Side-chain swaps in a nanobody against holo-[acyl-carrier-protein] synthase

The starting design was a 125-residue nanobody modelled against holo-[acyl-carrier-protein] synthase from an Actinomycetes bacterium. Every structure and binding outcome here came from computation, and none was measured.

Target sequence: MSQLPGVGIDLLEISRLEVALKRRPGLKLRLFDPGEIEFCERSRRPARQLATRFCAKEATIKALGLRSANMRDIVVCGGGMEPPRILLKGHAARVARDNGVSVSISLTHERGMAAAVAVTTRP

Starting nanobody: QVQLQESGGGLVQPGGSLRLSCAASGLVENILAMGWFRQAPGKEREFVAMIRWISGRTDYADSVKGRFTISRDNGKNTVYLQMDSLKPEDTAVYYCAAAEGNVYSNKGAGRFDSWGQGTQVTVSS

Modelled complex:
């Protein structure tokens, strides 16, 4: 059995993502599932919502020890009235399945920064 | 497709400095990381430095830490490699590379999808 890192954290200045998305029109769909975009865009300030989800994807990649990943393969679900959670696809899903783990996340933002933590758990 | 063009290579004495540039064009919105690799005669291509596009986080090979600095131009799809305190062992062809995926590890060239043609750096007295 391979050993996973088991925990990942990511921190991002929200304006960095916002600037990147403005300069690269196709990037939003490159990074986010359409459902994630739809959810985040209901907010008055979508940039904060998108940034926390970007951090969640990065944290998940780190927790699973992935060398690279398609950001669309790591989907953040919920986050409104319900706790946010992760849906894995592709290679990320295979790594989680092969190691018998699920991924739990927590998201936050404060003063222009977004952050997320991801932890692998055994059912 | 993404096209990469390096510039700034040349001949320099030990202890000197050079600044390499790499301009990206084409389908640049697909890029999530850019970096530099090098290949000396008779050796395998090795990782030098990379910068992650959105976060701005950088990684360096141990052999160049403290001497080389990777950066990117705000508003342009260009990365730079500032090389200070150059040594003869830094002599190589330097290649710019771009990745469409998130590059978590700095191992191996296989995670990079696009490559430049290379620019020669020679450090010799």

Residues are numbered sequentially along each chain, without an antibody numbering scheme. In CDR1, V28 and I31 hydrogen-bonded through their backbones to the target's R24, while L32 lay against the target's L31. In CDR2, W53 also met that arginine, I54 nestled among the target's L12, L17, L31 and F54, and R57 formed a salt bridge with the target's D10. In CDR3, N102 hydrogen-bonded to the target's E58, and Y104 rested on the target's I61 and R67. Each mutant was made from, and compared with, the best design so far, called the parent sequence.

1. For the L32M/G101S/N102R mutant, the predicted verdict was an impaired binder. It could not be placed reliably on the target, so its new contacts were unknown. Arginine at CDR3 position 102 might seem a natural partner for the target's E58, but it is much longer than the asparagine that had bonded there. The accompanying CDR1 and CDR3 swaps could equally have been responsible.

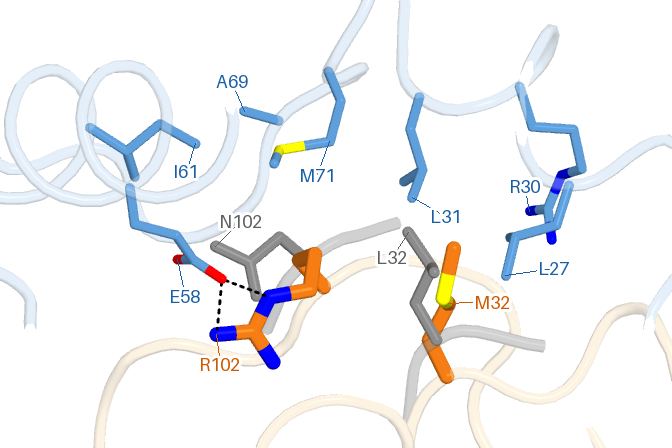
N102R and L32M near the target's L31, E58 and M71, with old side chains gray, new ones orange and target residues blue. Throughout, dashed lines are the polar contacts of just the one model drawn; the text counts only contacts that most of the models share.

2. According to the structural model, V28R/R57H/N102K greatly decreased binding. No dependable pose emerged. Histidine in CDR2, shorter than arginine and mostly neutral, probably could not preserve the salt bridge to the target's D10. The CDR1 swap also brought positive charge toward the target's R24, and position 102 again received a long side chain.

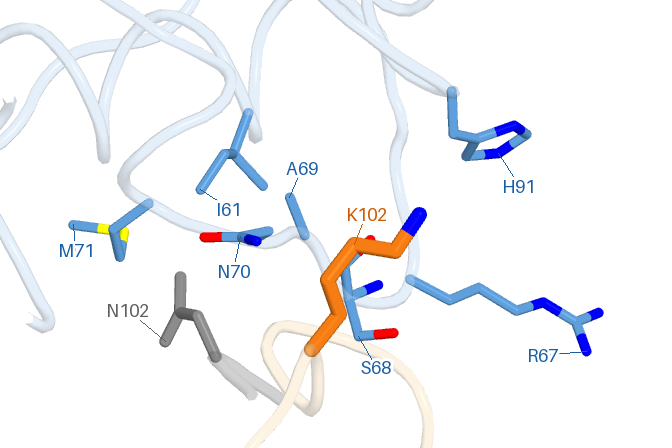
N102K laid onto the parent's pose, near the target's I61, A69 and M71.

3. Predicted affinity for the N30K/S55A/R111A mutant went down. These residues, one from each CDR, had only grazed the target, and the mutant's pose was uncertain. Lysine at position 30 might have been repelled by the target's R30, but such light contacts did not explain the loss.

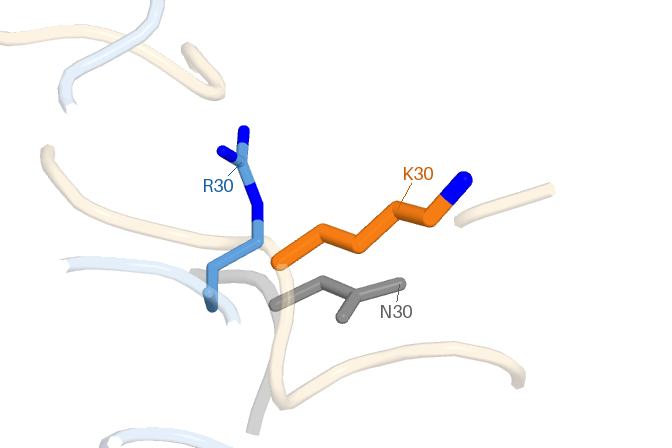
N30K beside the target's R30.

4. With E29P, I31K and N102R, the nanobody was expected to bind less strongly. Its placement was again unresolved. Both CDR1 residues had engaged the target's R24, and the swaps removed a negative charge, added a positive one and constrained the backbone. That plausibly suited an arginine-rich surface poorly, although N102R confounded the comparison.

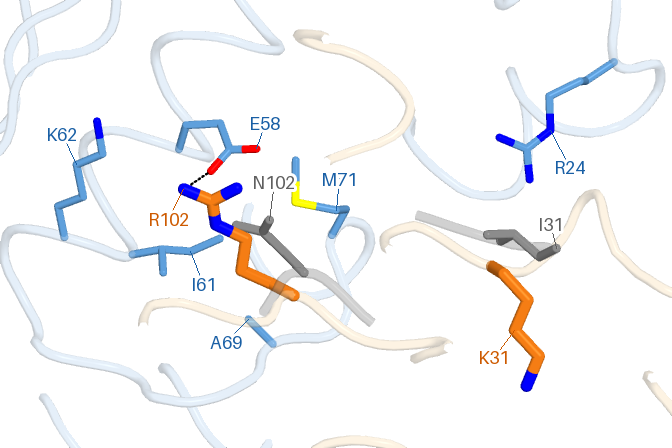
N102R and I31K with the target's R24, E58 and I61.

5. The E29D/N102S/Y104G mutant behaved as an improved binder in the model. In CDR1, D29 stayed against the target's R24 and added a hydrogen bond to the backbone of its G26. In CDR3, S102 kept the bond to the target's E58, while G104 gave up the tyrosine's contacts and merely brushed the target's R67. The nanobody's E100 gained a salt bridge with the target's R30. Smaller side chains may have let the loops settle more comfortably. All three swaps entered the parent sequence.

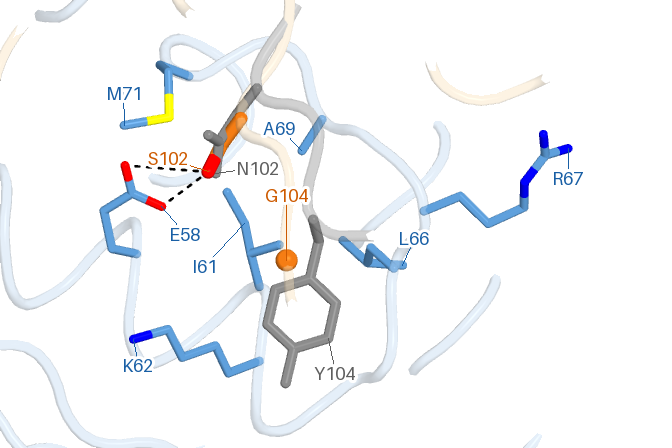
N102S and Y104G near the target's E58, I61 and R67.

6. For G101F/S102N, the computed verdict was a severely impaired binder. No trustworthy pose was found. G101 had sat lightly against the target's R30 and A69, perhaps with no room for a phenyl ring, and asparagine enlarged the neighboring CDR3 residue that bonded to the target's E58.

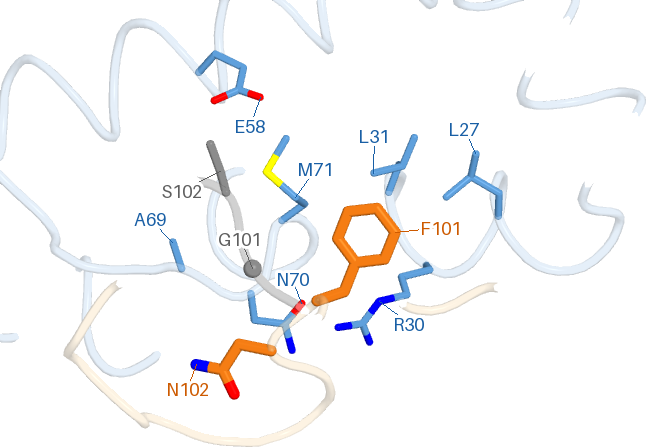
S102N and G101F laid onto the parent's pose, near the target's R30, E58 and A69.

7. In the model, I54M/G101R/S102N sharply decreased binding. The mutant could not be positioned with any certainty. Methionine preserved the hydrophobic character of CDR2 position 54, so suspicion fell more on the two enlarged CDR3 residues, which resembled those of the previous mutant.

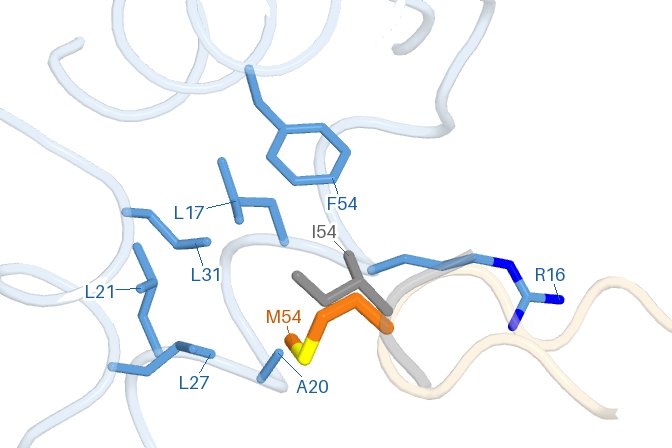
I54M laid onto the parent's pose, among the target's L17, L31 and F54.

8. Predicted affinity for N30G/I54M/G110P fell. M54 kept the contacts with the target's L12, L17 and F54 and also reached its A20. However, G30 lost most of the asparagine's contact with the target's R30, V28 lost its bond to the target's R24, and P110 in CDR3 made no lasting contact. A new backbone bond from A109 to the target's R67 evidently did not compensate, perhaps because CDR1 had loosened.

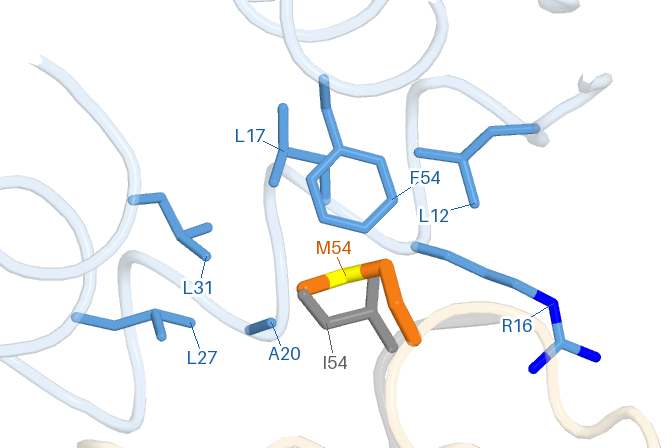
I54M among the target's L12, L17, A20 and F54.

9. Given V103P and R111Q, the nanobody was expected to bind more strongly. P103, like the valine, touched the target only lightly. Q111 retained the arginine's contact with the target's R67, including a hydrogen bond to that residue's backbone, while I54 slipped off the target's L12. The contacts did not explain the gain. Proline may have steadied CDR3, and glutamine may have relieved repulsion between two arginines. Both swaps joined the parent sequence.

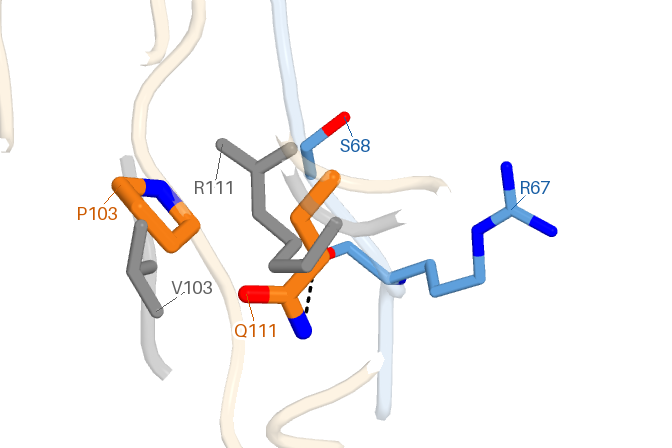
R111Q and V103P beside the target's R67 and S68.

10. The W53E/I54D mutant was modelled as a badly compromised binder. In CDR2, E53 replaced the tryptophan's packing with salt bridges to the target's R23 and R24. D54, however, lost the target's L17 and A20 and carried a charge in among its L27, L31 and F54, close to its like-charged E58. CDR1 also shed contacts. Burying a carboxylate in this oily patch probably cost more than the salt bridges returned.

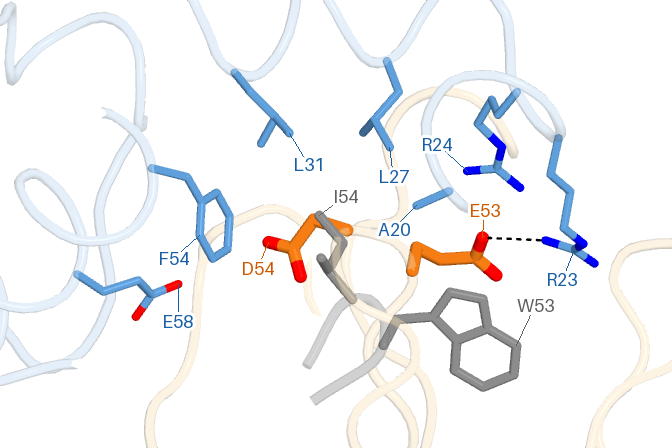
I54D and W53E with the target's R23, R24, L31, F54 and E58.

11. For R52K/R57L/G104A, the predicted verdict was a weaker binder. K52 in CDR2 gained a salt bridge to the target's E58, and A104 in CDR3 kept the backbone bond that glycine now made with the target's R67. L57, though, abandoned the arginine's salt bridge to the target's D10 and its bond to the backbone of the target's L11. Leucine can make neither, the likeliest source of the decline, although S102 also lost touch with the target's M71.

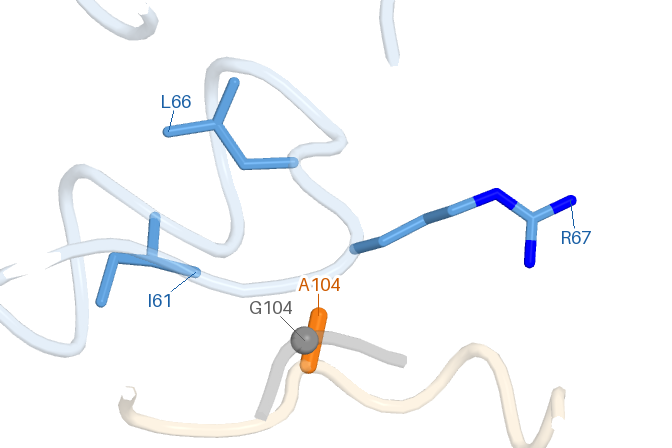
G104A near the target's I61, L66 and R67.

12. According to the model, N30S/G108Y/D-for-G at 110 (G110D) increased binding. Neither CDR3 glycine had held a steady contact. Now Y108 lay against the target's R67 and D110 formed a salt bridge with it, an aromatic ring and a carboxylate both suiting arginine. S30 in CDR1 stayed against the target's R30 but lost a hydrogen bond, while framework N74 gained one to the target's R23. All three swaps were carried into the parent sequence.

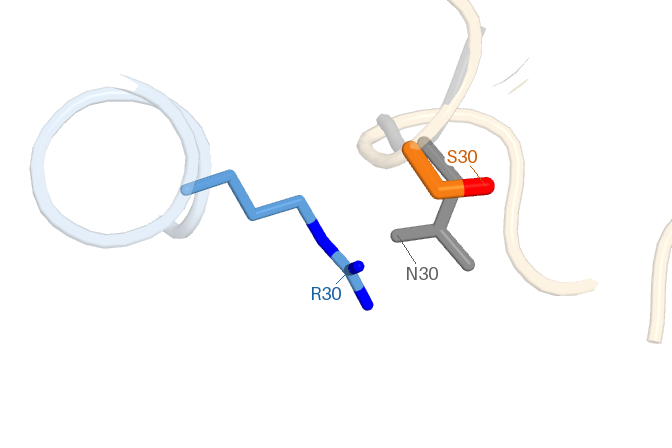
N30S beside the target's R30.

13. Predicted affinity for S55W/S102N dropped steeply. The mutant had no reliable pose. S55 in CDR2 had bonded through its backbone to the target's R16, where tryptophan may have been too bulky. S102 had engaged the target's E58, A69 and M71 together, a snug arrangement that asparagine may have disturbed.

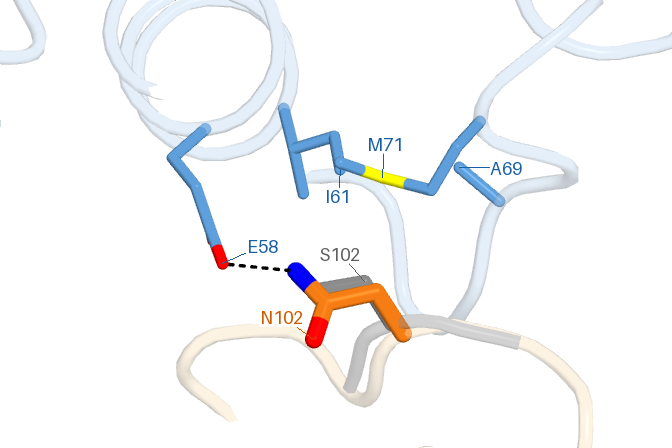
S102N among the target's E58, I61, A69 and M71.

14. With R52Y, G101A and P103E, the nanobody was expected to bind far less strongly. Its position was uncertain, and none of the replaced residues had made more than glancing contact. Removing a positive CDR2 charge near the target's E58, or reshaping CDR3 on both sides of S102, might have mattered, but the contacts offered no explanation.

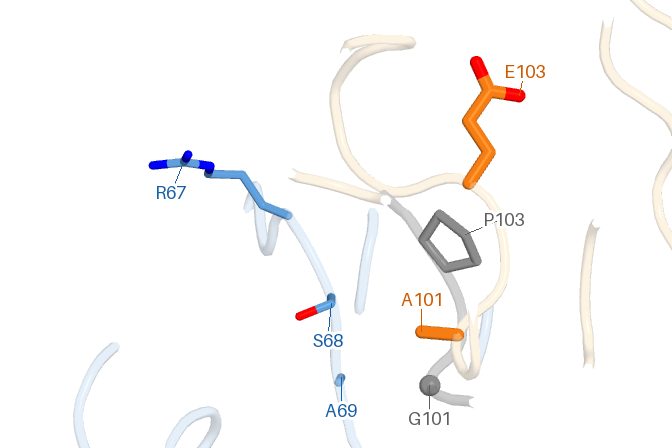
P103E and G101A near the target's R67, S68 and A69.

15. The G101S/D110G mutant behaved in the model about as well as the parent sequence, which was retained. In CDR3, S101 pressed more closely on the target's A69, while G110 forfeited the salt bridge to the target's R67. Either the effects offset each other or both were small. Position 101 could evidently accept serine in this setting.

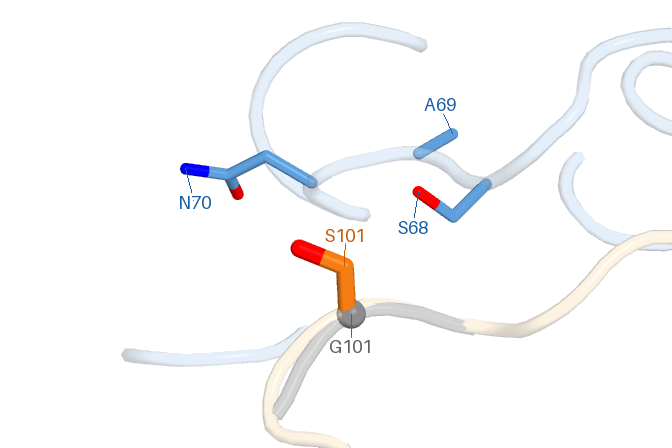
G101S near the target's S68, A69 and N70.

16. For L32N/S105T, the computed verdict was a much poorer binder. In CDR1, N32 scarcely reached the target's L31, against which leucine had fitted closely. In CDR3, T105 lost only faint contacts with the target's K62 and L66. Placing a polar amide against a hydrophobic partner was the more probable cause.

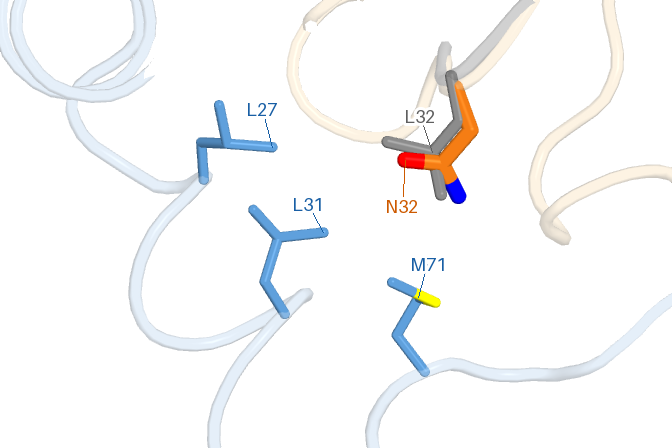
L32N near the target's L27, L31 and M71.

17. In the structural model, R52S/G101T/S102H greatly decreased binding. H102 kept the serine's bonds to the target's E58 and A69 and added contact with its I61. T101 remained peripheral, and S52 lost its light touch on the target's E58. Meanwhile, CDR1 rearranged, losing bonds from V28 and D29 and forming others. The larger CDR3 side chains may have shifted the whole nanobody, so that extra local contact brought no net benefit.

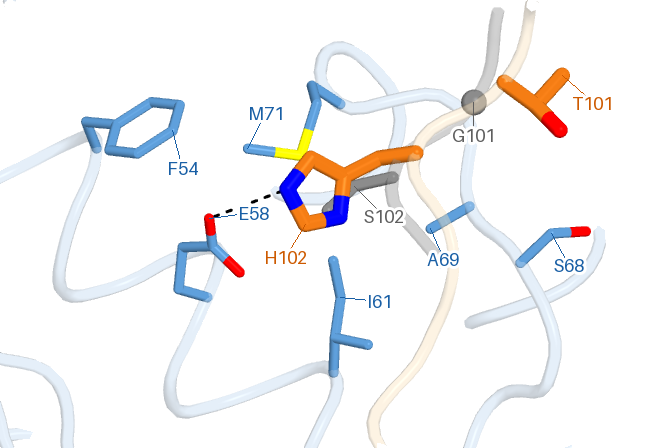
S102H and G101T among the target's E58, I61, A69 and M71.

18. Predicted affinity for G104I/Y108W/D110I went down sharply. No credible pose was obtained. All three CDR3 positions had engaged the target's R67, through a backbone bond, ring packing and a salt bridge, respectively. Isoleucine at 110 could not pair with the charge, and the other swaps may have distorted the loop.

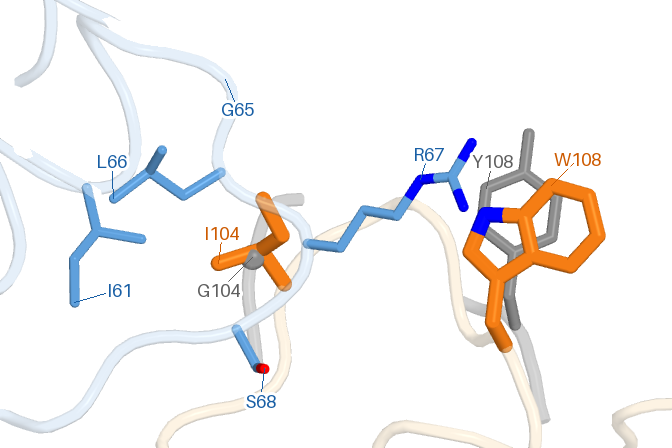
G104I and Y108W near the target's I61, L66 and R67.

The best design overall was the twelfth mutant, carrying E29D, N30S, N102S, V103P, Y104G, G108Y, G110D and R111Q. It was predicted to bind far better than the starting nanobody, with a confidently modelled interface.

Final nanobody: QVQLQESGGGLVQPGGSLRLSCAASGLVDSILAMGWFRQAPGKEREFVAMIRWISGRTDYADSVKGRFTISRDNGKNTVYLQMDSLKPEDTAVYYCAAAEGSPGSNKYADQFDSWGQGTQVTVSS

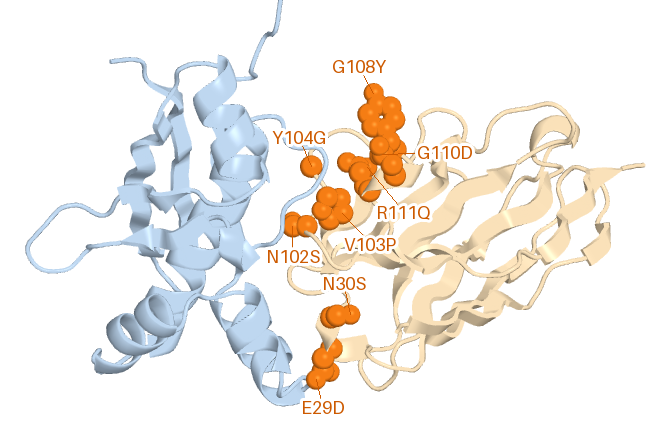
The final complex, with the target pale blue, the nanobody pale orange and side chains that differ from the start as orange spheres.

Because swaps always came in groups, preferences at single positions remain inferences. The predictions favored hydrophobic side chains, L32 and I54, against the target's patch of L17, L27, L31 and F54, and a long cation, R57, reaching its D10. They favored a CDR1 that hydrogen-bonded to the target's R24 through the backbones of V28 and I31, with aspartate at 29 and W53 from CDR2 alongside.

In CDR3, the predictions favored a compact stretch: glycine or serine at 101, serine at 102 for the target's E58 and A69, then proline and glycine. Around the target's R67 they favored aromatic Y108, neutral polar Q111 and acidic D110, although that acid could be given up when 101 was serine. They disfavored mutants with polar or charged groups in the hydrophobic patch, bulk at 101 or 102, added positive charge in CDR1, or no arginine at 57.